A nanobody against a Zn-ribbon-containing protein from Porphyromonas macacae

The starting design was a 112-residue nanobody that sat against a mostly helical surface of its target, a Zn-ribbon-containing, possibly RNA-binding protein from Porphyromonas macacae. All structures and effects on binding were computed, not measured.

The target sequence: MRRAEPQRLGDVLDEWLTNEPELHERLMEAKLLQILPTALGPFEKFIAKKYVRDGILYLRMHSAAARQQLMTIREELRQKLNEQVGVELLRDIDIR

The starting nanobody: EVQLVESGGGLVQAGGSLRLSCVASGIIVGRVPMAWYRQPPGNERDWVATIAKGTTLYADSVKGRFTVSRDNAKNTLYLQMNSLEPEDTATYYCWDMFNQIWGQGTLVTVSS

The two are predicted to dock like this:
């Protein structure tokens, strides 16, 4: 008698998350915010406010020099953050 | 594999100068954001300077005394330290922001 392989918890979660795209997005946003301090390195100390909304990471900075330097690597930072999160969560980073 | 190797540390008297080197492999210095940090004895690592593209940002405590530069032919990042003070005594590290890789560090001791 062939026994079907037990459905793994990971497979059930993946199937459920596929059917709940809003929940999946919220979980990935939380993961991004968890890794962000390390990924920003020295720029973290210049962040006054950070949040994610509609696929955009908003960074408000209280140093114009740090803001301008971070802007030079904005696209590379976006790609690195998405890579570390594991999905294409961010379509843009808004640095003000 | 990304590797960063610092050198040039040593003992220097207050008011003196040293130039630190960070030789990189596995990345191209100038294409990735990099930083210098320092760890004073018994303290946490403190940020010193960040270089990204053609710009450099300095911590207030070193501004005007320290200068970051690079030599693309040698794939090396430099930290020129002038007007050294005993408070600059620390192990100095270079850091690659995107790979989050540290070098082994080089010790700078500034005597009064």
């Amino acid at each position: 008698m062939r026994r079907a392989e037990p459905q793994r918890l990971g497979d059930v979660l993946d199937e459920w998350l596929t059917n709940e795209p809003e929940l999946h997005e919220r979980l990935m946003e939380a993961k991004l915010l968890q890794i962000l301090p390390t990924a920003l390195g020295p720029f973290e100390k210049f962040i006054a406010k950070k949040y994610v909304r509609d696929g955009i990471l908003y960074l408000r900075m209280h140093s114009a020099a740090a803001r301008q330097q971070l802007m030079t690597i904005r696209e590379e930072l976006r790609q690195k953050l998405n890579e570390q999160v594991g999905v294409e969560l961010l379509r843009d980073i808004d640095i003000r | 594999e990304v590797q960063l190797v610092e050198s040039g540390g040593g003992l220097v008297q207050a008011g003196g100068s040293l130039r630190l080197s960070c030789v990189a492999s596995g990345i191209i210095v100038g294409r990735v954001p990099m930083a210098w940090y320092r760890q004073p004895p018994g303290n946490e690592r403190d940020w010193v300077a960040t270089i990204a593209k053609g710009t450099t940002l300095y911590a207030d405590s070193v501004k005007g005394r320290f200068t970051v530069s690079r030599d693309n032919a040698k794939n090396t990042l430099y930290l020129q330290m002038n007007s050294l003070e005993p408070e600059d005594t620390a192990t100095y590290y270079c850091w690659d922001m995107f790979n989050q890789i540290w070098g082994q560090g080089t010790l700078v001791t500034v005597s009064s």

Numbering runs sequentially along each chain, without an antibody scheme. The binder's framework Trp47 lay against target Pro42 and Phe46, and its CDR1 Pro33 touched target Ile73. CDR2 gathered around target Gln69 and formed a salt bridge with target Glu76. CDR3 covered a largely nonpolar patch that included target Leu40, Pro42, Phe43, Ile73 and Leu77. Each candidate was made from, and compared with, the best design so far, the incumbent.

The first candidate carried p.Leu57Phe in CDR2, where leucine rested against target Phe46, Ala65 and Ala66. Predicted affinity was far lower. No reliable bound arrangement emerged, perhaps because the rigid ring could not fit where the leucine had.

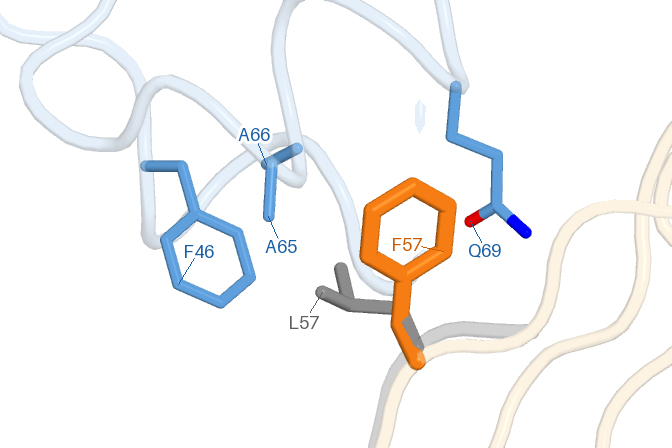
The p.Leu57Phe variant is laid onto the earlier pose near target Phe46, Ala65, Ala66 and Gln69, with the old side chain gray, the new one orange and target residues blue. These views use one predicted model apiece and draw its polar contacts as dashes; a bond that most other predictions lack is treated as absent in the text.

Next came p.Ala52Leu, at a CDR2 alanine that touched target Gln69. This candidate was predicted to bind much worse. Its placement was uncertain, but leucine may have needed more room than the site offered.

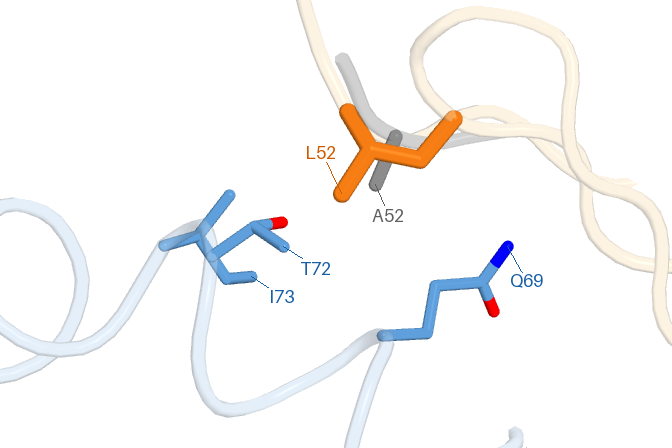
Mutation p.Ala52Leu is shown beside target Gln69, Thr72 and Ile73.

In CDR3, p.Phe98Asn replaced a ring that lay across target Ile73, Glu76, Leu77 and Lys80. The result was a large predicted loss, with no dependable pose. A small polar amide probably could not replace the ring's broad nonpolar contact with that helix.

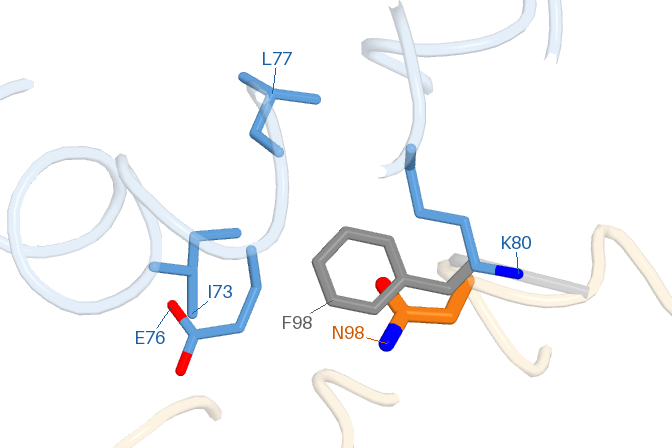
The p.Phe98Asn variant is overlaid on the earlier pose, with target Ile73, Glu76, Leu77 and Lys80.

Another candidate combined p.Leu57Glu with p.Trp95Leu. The leucine had touched target Phe46, Ala65 and Ala66, and the CDR3 tryptophan had covered target Gly41 and Pro42. Predicted affinity was much lower, and the binder could not be placed reliably. Burying a charge or shrinking the cover over the proline could each have been costly, and their effects could not be separated.

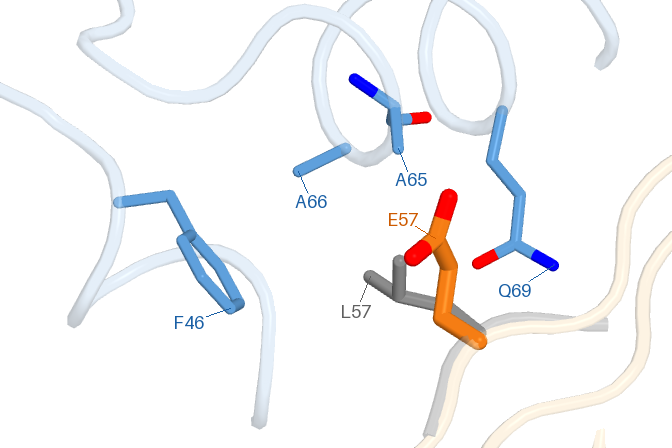
Mutation p.Leu57Glu is laid onto the earlier pose near target Phe46, Ala65, Ala66 and Gln69.

The mutation p.Thr55Arg changed a CDR2 threonine that hydrogen-bonded to target Gln69, partly through its backbone. A large predicted loss followed, without a trustworthy model of the complex. The long, charged arginine may have disturbed that close polar fit.

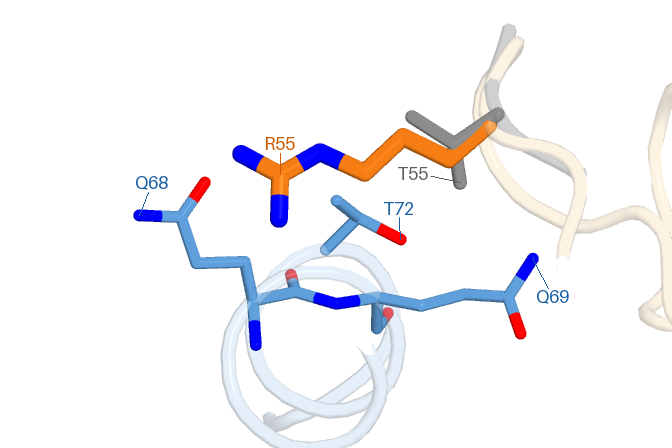
The p.Thr55Arg variant is overlaid on the earlier pose beside target Gln68, Gln69 and Thr72.

With p.Thr50Gln, the change fell on a CDR2 residue that touched target Pro42, Phe43 and Gln69, and whose backbone hydrogen-bonded to that glutamine. The candidate was predicted to bind far worse. No convincing pose was found, and a longer polar side chain plausibly suited the proline and phenylalanine poorly.

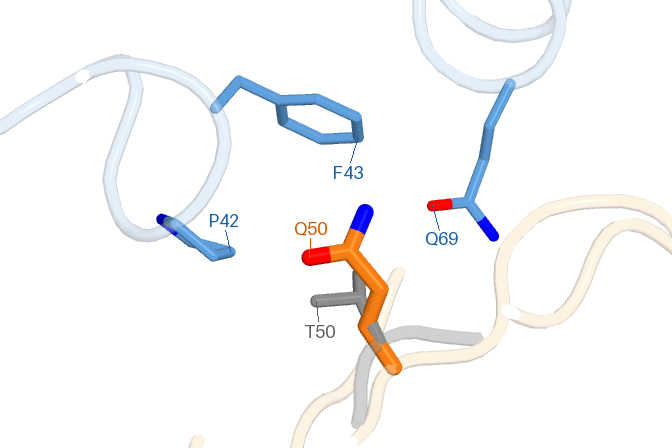
Mutation p.Thr50Gln is laid onto the earlier pose with target Pro42, Phe43 and Gln69.

The pair p.Ile51Thr and p.Gln100Met altered a CDR2 isoleucine that only grazed target Gln69 and a CDR3 glutamine that brushed target Thr38, Ala39 and Gln84. Predicted affinity was far lower, so the starting design remained the incumbent. The pose was unresolved, and such light contacts did not explain the loss.

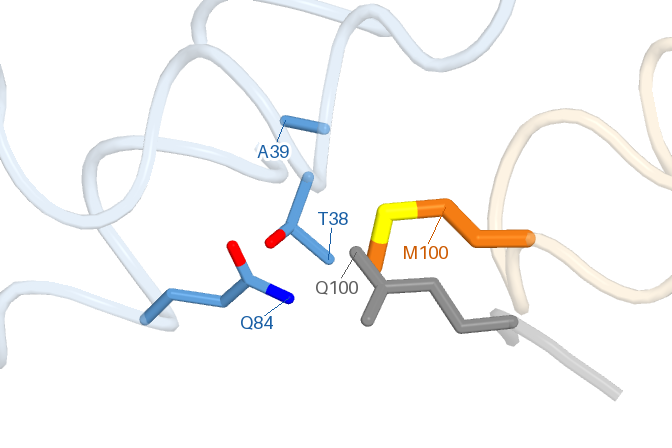
Mutation p.Gln100Met is shown near target Thr38, Ala39 and Gln84.

Then p.Ala52Val was combined with p.Asn99Asp. The alanine had contacted target Gln69, while the CDR3 asparagine had scarcely reached target Lys80. Predicted affinity was higher, and both mutations passed into the incumbent. Binder Val52 touched target Phe43 as well as Gln69, whereas binder Asp99 had no consistent partner. Binder Thr50 stopped packing against target Gln69, as did binder Lys53 against target Thr72 and Ile73. Valine may have filled a space too small for leucine, although neither mutation was tested alone.

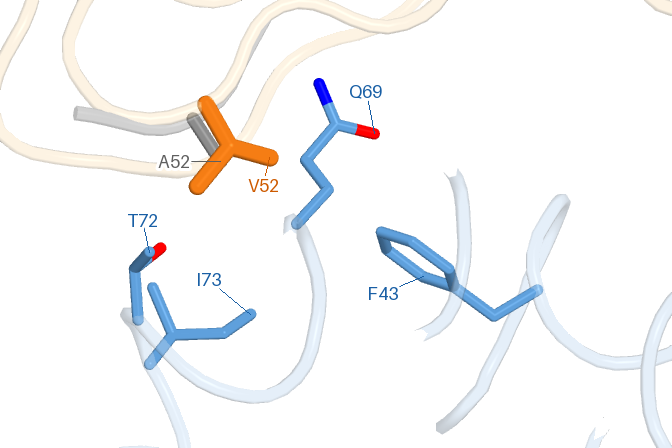
Mutation p.Ala52Val is shown with target Phe43, Gln69, Thr72 and Ile73.

On that background, a candidate carried p.Thr50Gln and p.Val52Asn. The threonine had touched target Pro42 and Phe43, with a backbone hydrogen bond to target Gln69, and the valine had touched target Phe43 and Gln69. The predicted loss was large, and the pose shifted. Binder Gln50 hydrogen-bonded to target Gln69 and Thr72, binder Asn52 to target Thr72 and Glu76, and binder Glu44 formed a salt bridge with target Lys45. However, binder Trp47 left target Pro42, Lys45 and Phe46. The new polar contacts apparently could not repay the lost nonpolar packing.

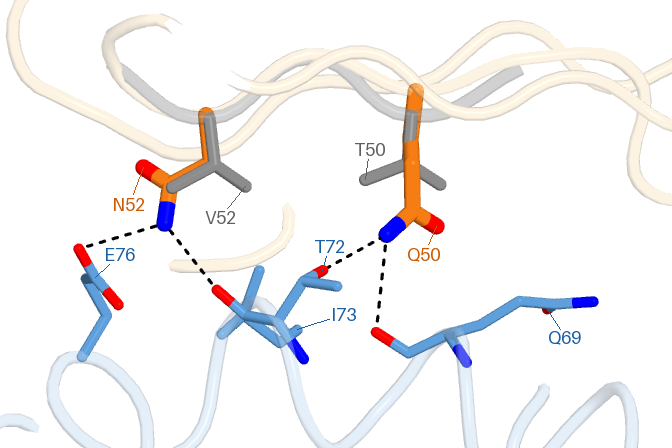
Mutations p.Thr50Gln and p.Val52Asn are shown with the old binder laid onto the new pose, beside target Gln69, Thr72, Ile73 and Glu76.

The mutation p.Lys53Tyr replaced a CDR2 lysine that formed a salt bridge with target Glu76 and a hydrogen bond to the backbone of target Thr72. This candidate was predicted to bind much worse. Tyrosine lay against target Thr72 and Ile73 and made neither polar contact. Their loss may have contributed, but so may the bulk of the ring.

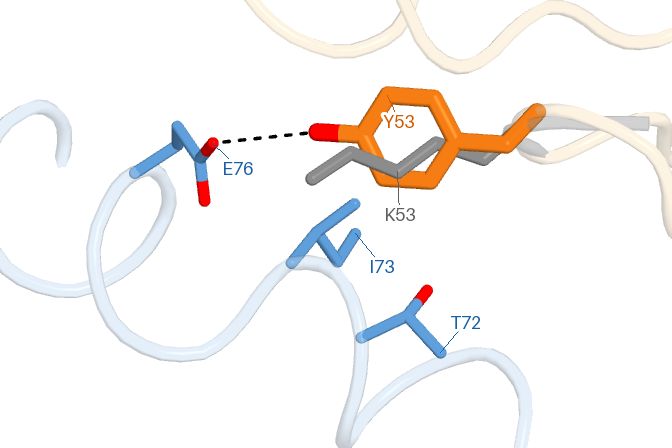
Mutation p.Lys53Tyr is shown beside target Thr72, Ile73 and Glu76.

Binder position 57 changed again with p.Leu57Tyr, the leucine now touching target Ala65, Ala66 and Gln69. Predicted affinity was far lower, with no reliable placement. Together with the phenylalanine result, this suggested a site poorly shaped for an aromatic ring.

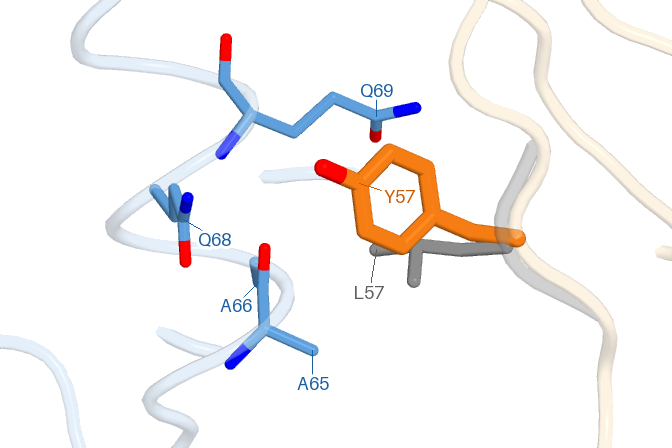
The p.Leu57Tyr variant is overlaid on the earlier pose near target Ala65, Ala66, Gln68 and Gln69.

Next, p.Thr50Ile replaced the threonine that sat against target Pro42 and Phe43 and hydrogen-bonded through its backbone to target Gln69. There was a predicted gain, and this candidate became the incumbent. Isoleucine kept all those contacts. Elsewhere, target Lys45 traded contact with binder Trp47 for a salt bridge with binder Asp46, and binder Thr55 gained a hydrogen bond to target Gln69. Isoleucine branches like threonine but lacks the hydroxyl, so it probably matched this nonpolar patch better.

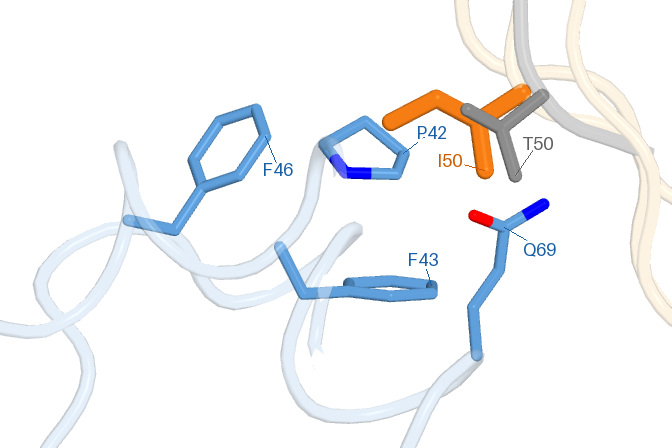
Mutation p.Thr50Ile is shown with target Pro42, Phe43, Phe46 and Gln69.

The mutation p.Thr55Ser removed a methyl group from a residue hydrogen-bonded to target Gln69. Predicted affinity was about the same, and the incumbent stayed. Serine preserved the hydrogen bonding and also rested against the glutamine, suggesting that the methyl was dispensable.

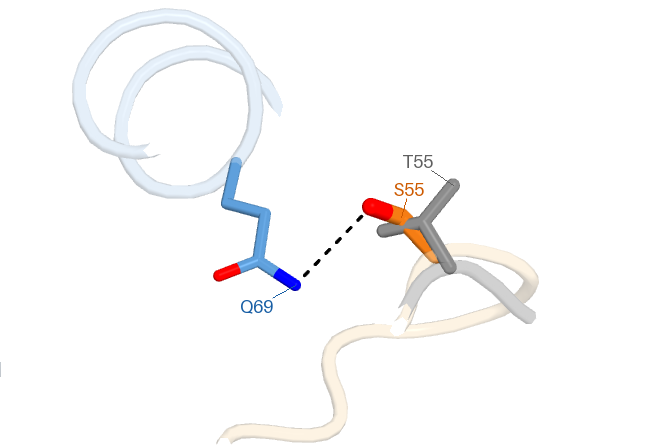
Mutation p.Thr55Ser is shown beside target Gln69.

Back in CDR3, p.Phe98Asp replaced the ring then touching target Ile73, Glu76 and Lys80. The candidate was predicted to bind far worse and had no dependable pose. Aspartate removed nonpolar surface and may also have been repelled by target Glu76.

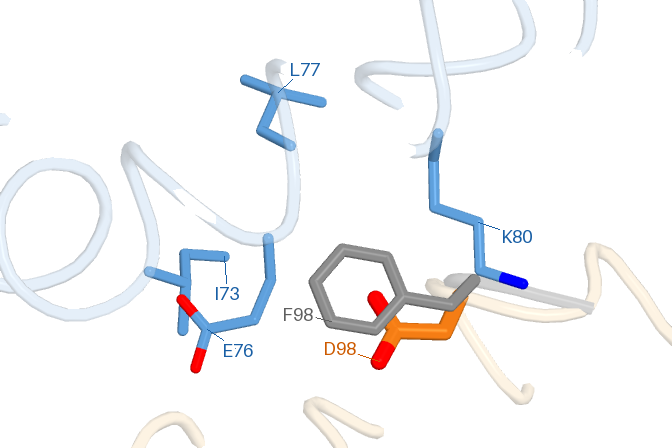
The p.Phe98Asp variant is laid onto the earlier pose with target Ile73, Glu76, Leu77 and Lys80.

The same ring, with the same neighbors, was exchanged in p.Phe98Glu. A large predicted loss resulted, and the placement was again uncertain. Extra reach toward target Lys80 apparently did not make an acid a substitute for phenylalanine.

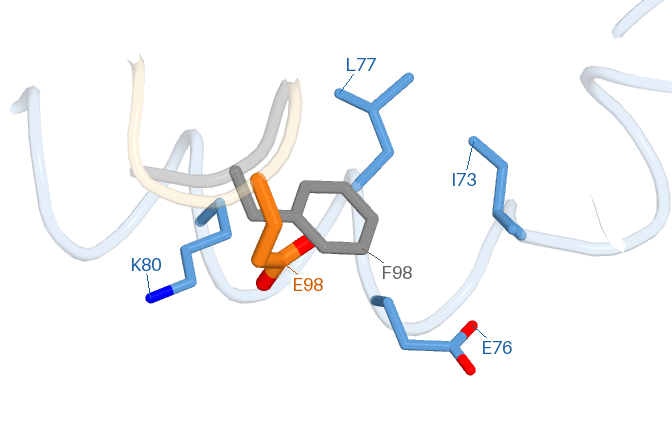
The p.Phe98Glu variant is overlaid on the earlier pose near target Ile73, Glu76, Leu77 and Lys80.

Another candidate, p.Lys53His, changed the lysine bonded to target Glu76 and the backbone of target Thr72. Predicted binding was essentially unchanged, so lysine was retained. Histidine touched target Ile73 without either polar contact, and binder Phe98 regained contact with target Leu77. The salt bridge therefore seemed replaceable, and tyrosine's loss more likely involved its size or shape.

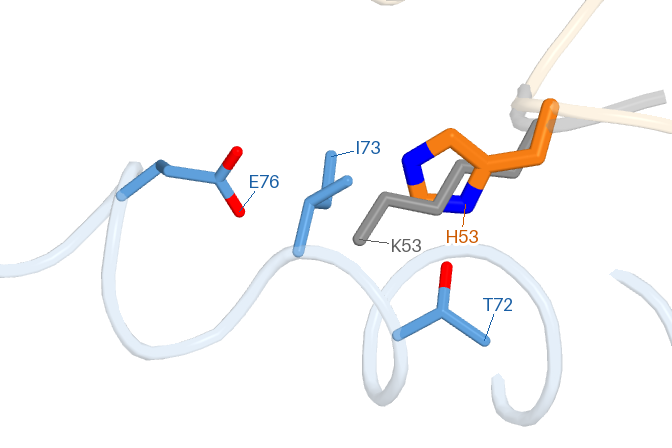
Mutation p.Lys53His is shown with target Thr72, Ile73 and Glu76.

The mutation p.Trp95Tyr changed the CDR3 ring that covered target Gly41 and Pro42. Predicted affinity was higher, making this the incumbent. Tyrosine kept the contact with target Pro42, which binder Ala35 and Met97 now also reached. Binder Phe98 picked up target Leu77, while binder Met97 lost target Ile73. The smaller ring may have let its neighbors close around the proline.

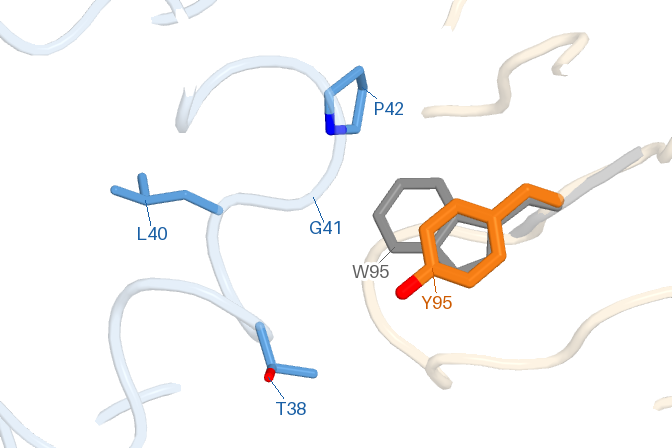
Mutation p.Trp95Tyr is shown beside target Thr38, Leu40, Gly41 and Pro42.

That candidate was the best overall. Carrying p.Thr50Ile, p.Ala52Val, p.Trp95Tyr and p.Asn99Asp, it was predicted to bind far better than the start, with a confidently modelled interface. In this model, binder Asp99 did form a salt bridge with target Lys80, and binder Gln100 touched target Thr38 and hydrogen-bonded to target Gln84.

The final nanobody: EVQLVESGGGLVQAGGSLRLSCVASGIIVGRVPMAWYRQPPGNERDWVAIIVKGTTLYADSVKGRFTVSRDNAKNTLYLQMNSLEPEDTATYYCYDMFDQIWGQGTLVTVSS

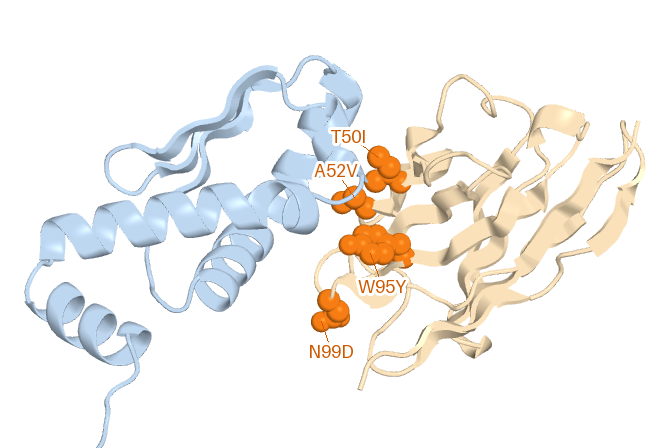
The whole final complex is shown with the target pale blue, the binder pale orange and the side chains that differ from the start as orange spheres.

What the predictions favored was a close, largely nonpolar fit over target Pro42, Phe43 and Phe46, supplied by binder Trp47, Ile50, Leu57, Tyr95 and Met97, with a compact valine at binder position 52, whose benefit was seen only alongside binder Asp99. They also favored keeping binder Phe98 against the helix bearing target Ile73 and Leu77, and a small hydroxyl side chain at binder position 55 for target Gln69. Binder position 53 accepted lysine or histidine. The binder changes they disfavored were polar or acidic residues at 98, glutamine at 50, aromatic rings at 57, and the bulkier choices of leucine at 52, tyrosine at 53 and arginine at 55.